# Reading mutations in a minibinder against an OmpA-like domain

The target is a bacterial OmpA-like domain-containing protein.

Target sequence: MERAIAEKGSVSIYGLHFDPGSATLRPDSTPTLQAILTLINGKPESRWIIAGHTDNQGTSDLNQKLSEARAASVVAWLTGHGVTASRLVPKGFGMKQPVADNSTESGRALNRRVEIAPAP

Starting binder sequence: SYNWGFDFDANADYNDDEMDRLVSELYRLFYEKVLIGGASAADIREFYRMVKRVYDYFKARADNPVARDNLPHLRALLDAIPFRLAEREEEEAQ

Modelled complex:
Amino acid sequence: MERAIAEKGSVSIYGLHFDPGSATLRPDSTPTLQAILTLINGKPESRWIIAGHTDNQGTSDLNQKLSEARAASVVAWLTGHGVTASRLVPKGFGMKQPVADNSTESGRALNRRVEIAPAP
Amino acid sequence: SYNWGFDFDANADYNDDEMDRLVSELYRLFYEKVLIGGASAADIREFYRMVKRVYDYFKARADNPVARDNLPHLRALLDAIPFRLAEREEEEAQ
Repeated sequence: MERAIAEKGSVSIYGLHFDPGSATLRPDSTPTLQAILTLINGKPESRWIIAGHTDNQGTSDLNQKLSEARAASVVAWLTGHGVTASRLVPKGFGMKQPVADNSTESGRALNRRVEIAPAP
Repeated sequence: SYNWGFDFDANADYNDDEMDRLVSELYRLFYEKVLIGGASAADIREFYRMVKRVYDYFKARADNPVARDNLPHLRALLDAIPFRLAEREEEEAQ
């Protein structure tokens, strides 16, 4: 059962996590990326928001750009595996949408993420 | 200079399908050459300039929904490339 993380107008289905300051997909992300690919291919007329997020370390401006970069890494992987870019909508949310406590490393690790959700 | 194999002419009139293909091709090059490949820091700077030229072309045509809908992709690439460039610059300095 995929955990839903509520945002305005969307329900997140999957999350991918990142190391601090990095937009590089971790090797242990591959099973989740394959599951996302299977989901997207199973709904060929659908569009998807690829939402990038950061923890609260660093400036708001840096985190906005890093969240965009994380979204781009996931989009690049998906398009490299056959998903048409027009079905994907990258969005960077910077540090503004935490799902866990930024005062702890374990919480920050959960916030360093990309989530996918159906697009309208 | 590095040959990206990317054929873009800012004076051409690209149709909707061609605009979508340009963006898909930029993502393919980003993944294959910049993320997992061996493009040098200098090559990555050149790739950034290529993406910027495509971005400016699409932005000038934002009344077309296909061009407009692709702007978030081009923005995301432009925001992503500097992070990869910084990593490659650090690697080359070692």

All structures and binding effects described here are inferred by computation, not observed in experiments.

## Step 1: Pro72Val

Pro72, in the binder's helix 3, only grazes target Pro90. The Pro72Val variant is predicted to bind about as well as the parent sequence, which stays in place. Valine makes the same glancing contact, so this position probably contributes little.

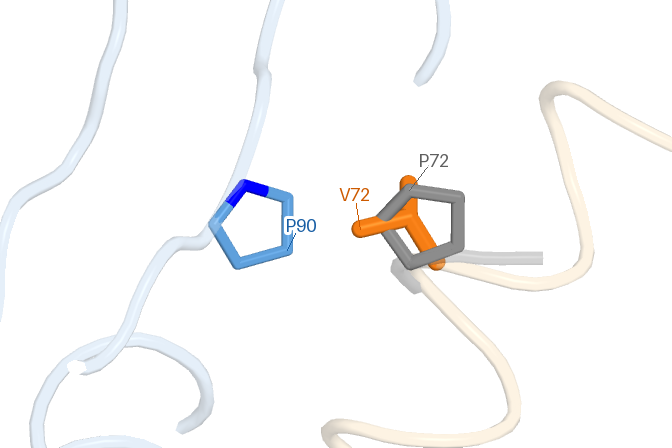
Pro72Val beside target Pro90, with the old side chain in gray, the new one in orange and the target in blue. Throughout, dashed lines are the polar contacts of just the one model drawn; some don't hold up in repeat predictions, and the text doesn't count them.

## Step 2: Tyr31Met

Tyr31, in binder helix 1, rests against target Ala76 and Trp77. The prediction for Tyr31Met is sharply reduced binding, so tyrosine stays. Methionine reaches the same residues, and contacts alone do not explain the loss. A flexible chain may be a poor substitute for a flat ring.

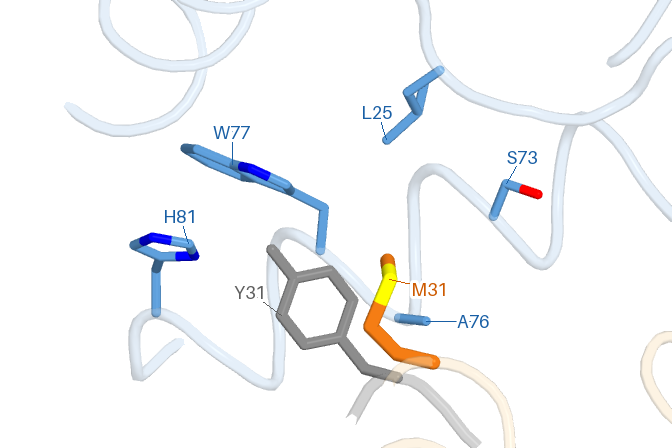
Tyr31Met with target Ala76, Trp77 and His81.

## Step 3: Ala80Phe

Ala80, in binder helix 3, lies against target Ala69. Ala80Phe is classed as lowering predicted affinity and is dropped. The ring adds contacts with target Ala23, Ala72 and Ser73, and binder Ala76 meets target Ala72, but binder Tyr31 loses target Ala76. The bulky ring may shift how the binder sits.

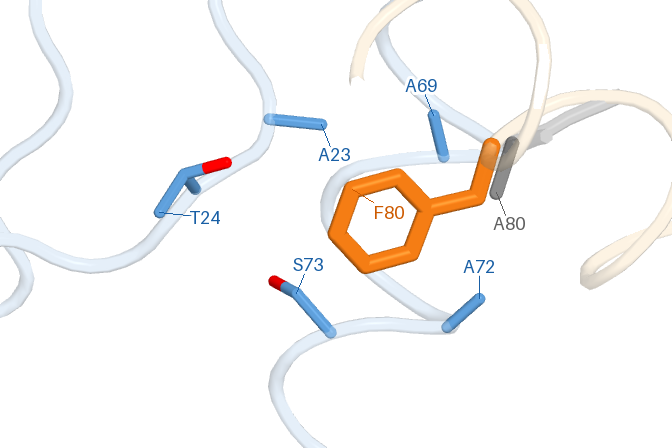
Ala80Phe with target Ala23, Ala69, Ala72 and Ser73.

## Step 4: Ala76Gly

The binder's Ala76, in helix 3, touches target Pro90. The Ala76Gly variant is expected to be roughly as able to bind, and the parent sequence stands. Glycine gives up Pro90 and only skims target Glu68, Ala69 and Ala72, suggesting that the methyl group is dispensable.

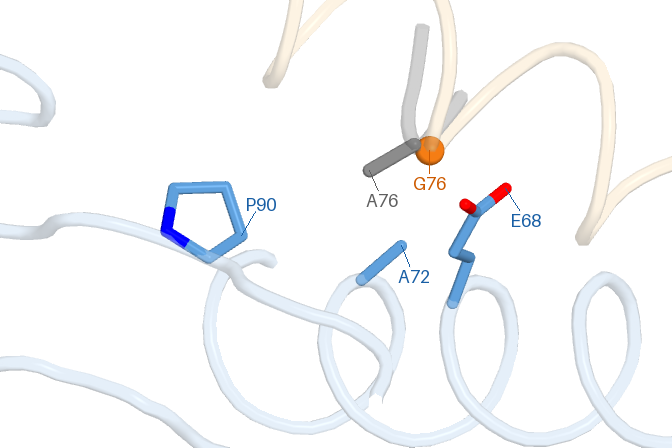
Ala76Gly with target Glu68, Ala72 and Pro90.

## Step 5: His73Glu

His73, in binder helix 3, hydrogen-bonds to the backbone of target Ala85 and Leu88, and packs against both and Pro90. The computed verdict on His73Glu is much weaker binding, and it is rejected. No reliable bound arrangement emerges. Histidine can donate hydrogen bonds to backbone carbonyls, whereas a carboxylate cannot and would probably be repelled.

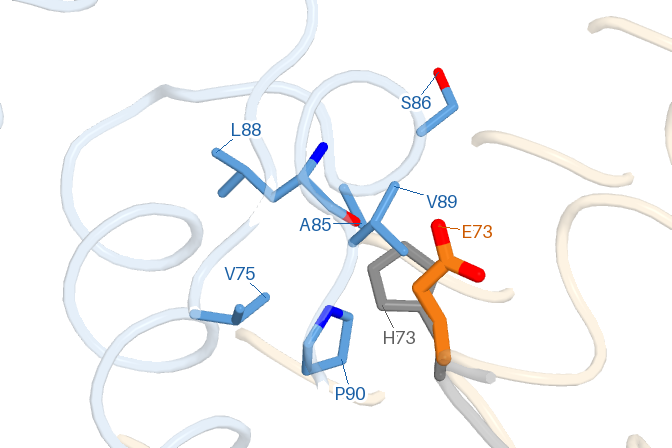
His73Glu with target Ala85, Leu88 and Pro90.

## Step 6: Phe83Asp

Phe83, in binder helix 3, covers Leu62, Lys65, Leu66 and Ala69 on a target helix. Phe83Asp is rated as greatly lowering predicted affinity, so phenylalanine remains. The variant cannot be placed on the target with confidence. A short, charged side chain likely leaves this largely hydrophobic patch uncovered.

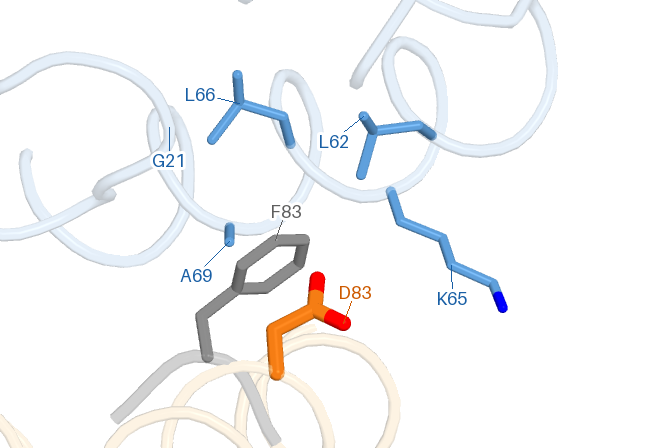
Phe83Asp with target Leu62, Lys65, Leu66 and Ala69.

## Step 7: Tyr31Pro

We return to binder Tyr31, which contacts target Ala76 and Trp77. The Tyr31Pro variant is predicted to be far less able to bind and is discarded. Proline keeps Ala76 but loses Trp77, while binder Ala76 picks up target Ala72. Besides removing the aromatic ring, proline may distort helix 1.

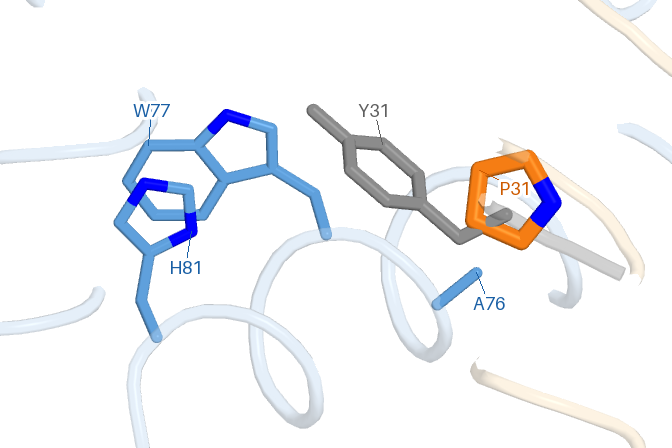
Tyr31Pro with target Ala76, Trp77 and His81.

## Step 8: Asp79Arg

Asp79, in binder helix 3, lies against target Lys65 and Glu68, close to the latter's negative charge. The prediction for Asp79Arg is enhanced binding, and this variant becomes the parent sequence. Arginine keeps both contacts and forms a salt bridge with Glu68. Relieving the repulsion between acids plausibly outweighs placing a positive charge near Lys65.

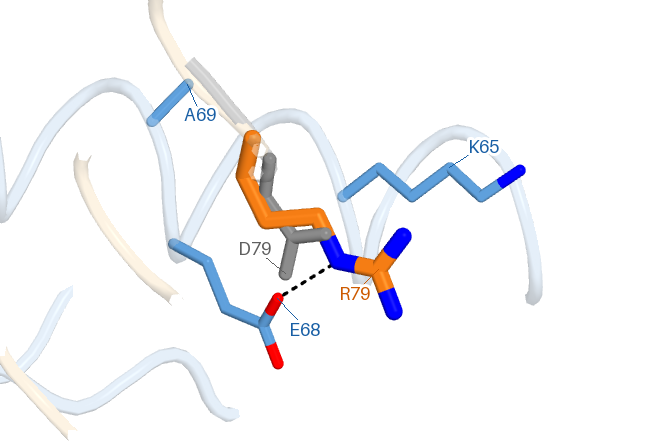
Asp79Arg with target Lys65, Glu68 and Ala69.

## Step 9: Leu35Tyr

In the new parent sequence, Leu35 of helix 1 only brushes target Thr24, Ser73 and Ala76. Leu35Tyr is classed as roughly preserving predicted affinity and is not adopted. Tyrosine packs against Thr24 and Ser73 and hydrogen-bonds to the backbone of target Leu25. Why these contacts bring no clear gain is not evident.

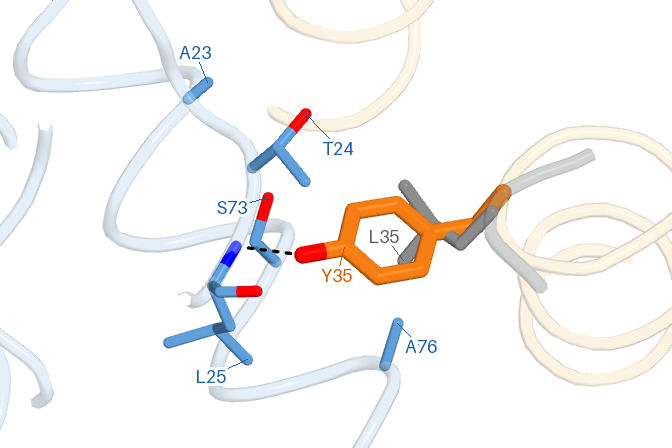
Leu35Tyr with target Thr24, Leu25 and Ser73.

## Step 10: His73Arg

Binder His73 still bonds to the backbone of target Ala85 and Leu88 and touches Pro90. The His73Arg variant is expected to bind better, so the mutation joins Asp79Arg in the parent sequence.

Arginine retains those hydrogen bonds and adds one to the backbone of target Ser86. Its long side chain, rich in donors, probably suits this stretch of backbone despite the like charge of nearby target Arg47. Helix 1 adjusts too: binder Ser24 bonds to the backbone of target Ala85, Tyr27 trades target Ala85 for Ala72, and Tyr31 gains target Gly80.

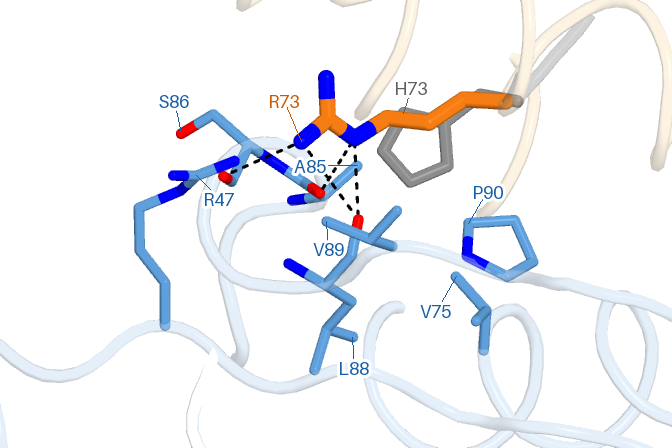
His73Arg with target Arg47, Ala85, Ser86, Leu88 and Pro90.

## Step 11: Tyr27Ile

Tyr27, in binder helix 1, sits on target Ala72, Val75, Ala76 and Thr79. The computed verdict on Tyr27Ile is a steep drop in binding, and tyrosine is kept. The variant has no dependable binding orientation. Isoleucine is hydrophobic, but its short, branched shape probably cannot fill the ring's place.

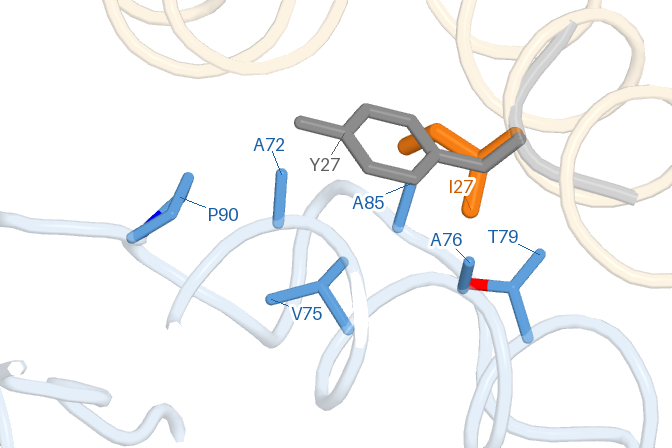
Tyr27Ile laid onto the parent's pose, with target Ala72, Val75, Ala76 and Thr79.

## Step 12: Tyr27Trp

The same binder tyrosine, lying across the target helix from Ala72 to Thr79, now becomes tryptophan. Tyr27Trp is rated as severely lowering predicted affinity and is set aside. Again no trustworthy complex emerges. Aromatic character is apparently not enough, and the site may need tyrosine's dimensions or its hydroxyl.

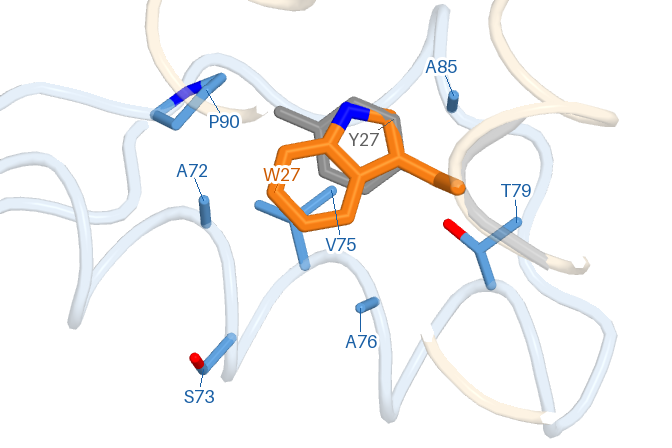
Tyr27Trp laid onto the parent's pose, with target Ala72, Val75, Ala76 and Thr79.

## Step 13: Ala80Ile

Binder Ala80 still contacts target Ala69. The Ala80Ile variant is predicted to bind about equally well, and alanine stays. Isoleucine reaches the same target residues as phenylalanine did, while binder Arg79 gains target Ala69 and Phe83 loses target Leu62. There seems to be room for moderate bulk, but no reward for it.

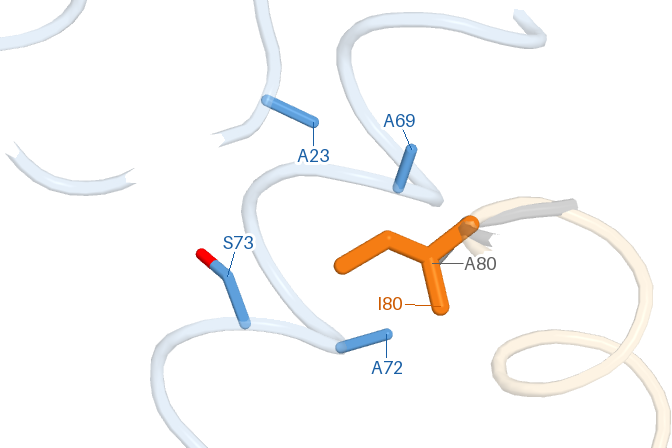
Ala80Ile with target Ala23, Ala69, Ala72 and Ser73.

## Step 14: Glu32Phe

Glu32, in binder helix 1, has no consistent contact with the target. The prediction for Glu32Phe is greatly reduced binding, so it is rejected. The variant settles into no convincing complex, which the contacts cannot explain. An effect on the binder's own fold is one possibility.

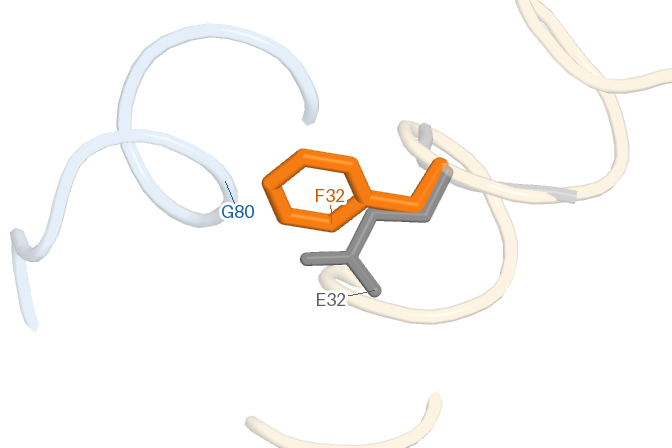
Glu32Phe laid onto the parent's pose, with target Gly80.

## Step 15: Leu35Ile

Binder Leu35 lightly touches target Thr24, Ser73 and Ala76. Leu35Ile is classed as about neutral for predicted affinity, leaving the parent sequence unchanged. Isoleucine makes no lasting target contact, while binder Phe83 gains target Ala23. With contacts here added or removed to little effect, position 35 looks peripheral.

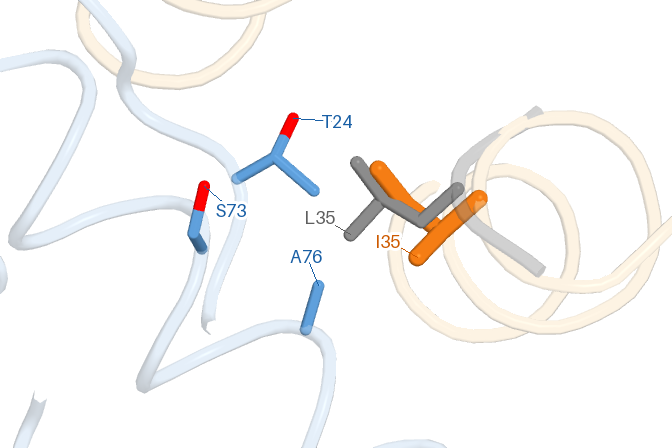
Leu35Ile with target Thr24, Ser73 and Ala76.

## Step 16: Tyr31Lys

Binder Tyr31 now touches target Ala76, Trp77, Gly80 and His81. The Tyr31Lys variant is expected to be much less able to bind and is dropped. Its placement on the target is uncertain. Like methionine and proline, lysine lacks the aromatic face this patch seems to need, and its charge may add a further cost.

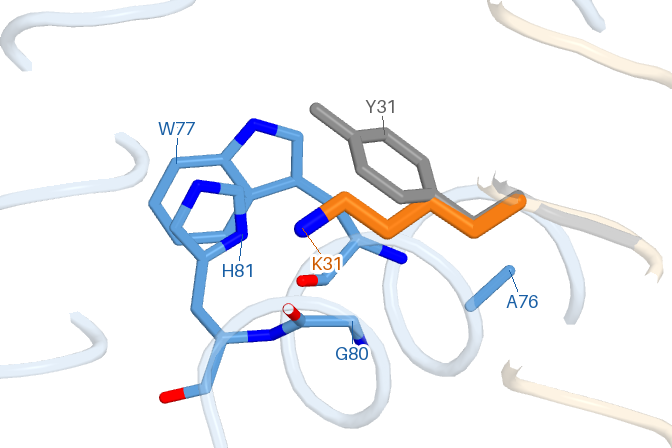
Tyr31Lys laid onto the parent's pose, with target Ala76, Trp77, Gly80 and His81.

## Step 17: Trp4Phe

Trp4 sits in a binder loop without any regular target contact. The computed verdict on Trp4Phe is essentially unchanged binding, and tryptophan stays. Phenylalanine also remains clear of the target, which probably explains the result, although binder Leu35 settles against target Ser73.

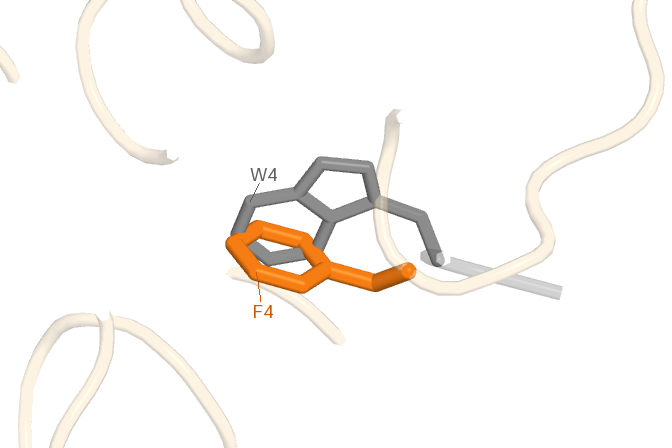
Trp4Phe, with no target residue near enough to be drawn.

## Step 18: Leu77Ile

Leu77, in binder helix 3, just reaches target Ala72. Leu77Ile is rated as roughly preserving predicted affinity and is not carried forward. Isoleucine makes the same faint contact, and binder Ala76 also meets target Ala72. Swapping similar hydrophobic side chains likely changes little at so marginal a contact.

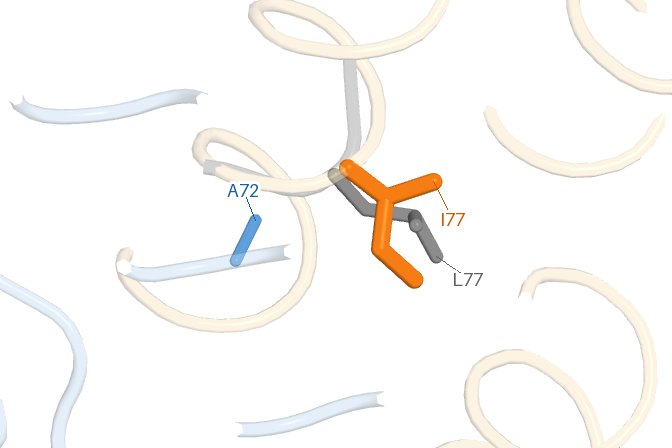
Leu77Ile with target Ala72.

## Step 19: Arg79Tyr

Binder Arg79 lies against target Lys65 and forms a salt bridge with target Glu68. The Arg79Tyr variant is predicted to bind about as well, so arginine is retained. Tyrosine packs against both residues, and binder Arg75 takes over the salt bridge. The gain in step 8 may therefore owe much to removing aspartate, or Arg75 may be compensating here.

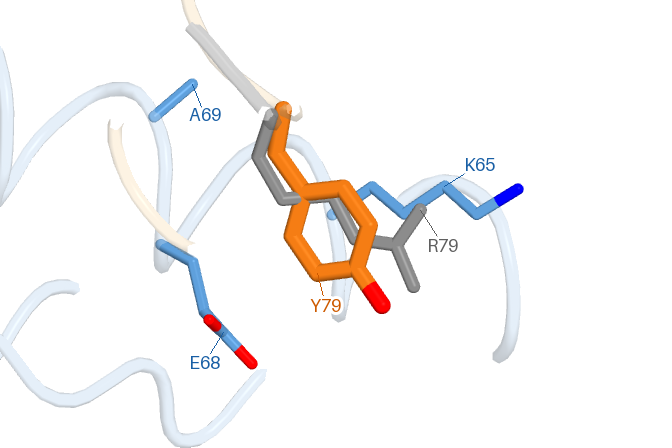
Arg79Tyr with target Lys65, Glu68 and Ala69.

## What the predictions favor

The best design carries His73Arg and Asp79Arg. It has a confidently modelled interface and is predicted to bind better than the starting design.

Final binder sequence: SYNWGFDFDANADYNDDEMDRLVSELYRLFYEKVLIGGASAADIREFYRMVKRVYDYFKARADNPVARDNLPRLRALLRAIPFRLAEREEEEAQ

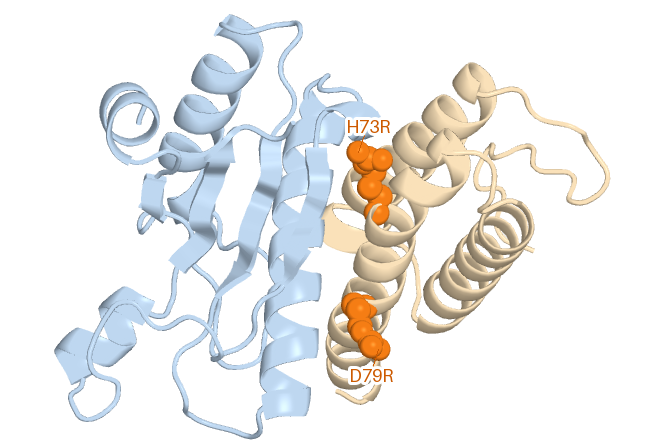
The final complex, with the target in pale blue, the binder in pale orange and the side chains that differ from the start as orange spheres.

The predictions favor a binder that lays aromatic rings along the target helix running from Leu62 to His81. Binder Phe83 covers the patch around Leu62 and Leu66, Tyr27 lies by Val75, and Tyr31 meets Trp77. Every replacement tried at these positions is predicted to be very costly, even tryptophan for Tyr27.

At binder position 73, the predictions favor a hydrogen-bond donor facing the backbone of target Ala85, Ser86 and Leu88, with arginine preferred to histidine. At binder position 79, arginine or tyrosine suits target Lys65 and Glu68. In the final model, binder Ser24 also bonds to the backbone of target Ala85, and Glu87 to target Ser22 and Thr24, though neither binder position was varied.

The choices to avoid are acidic side chains at binder positions 73, 79 and 83, and phenylalanine at 80 or in place of Glu32. Binder positions 4, 35, 72, 76 and 77 tolerate the mutations tried, with no clear predicted gain.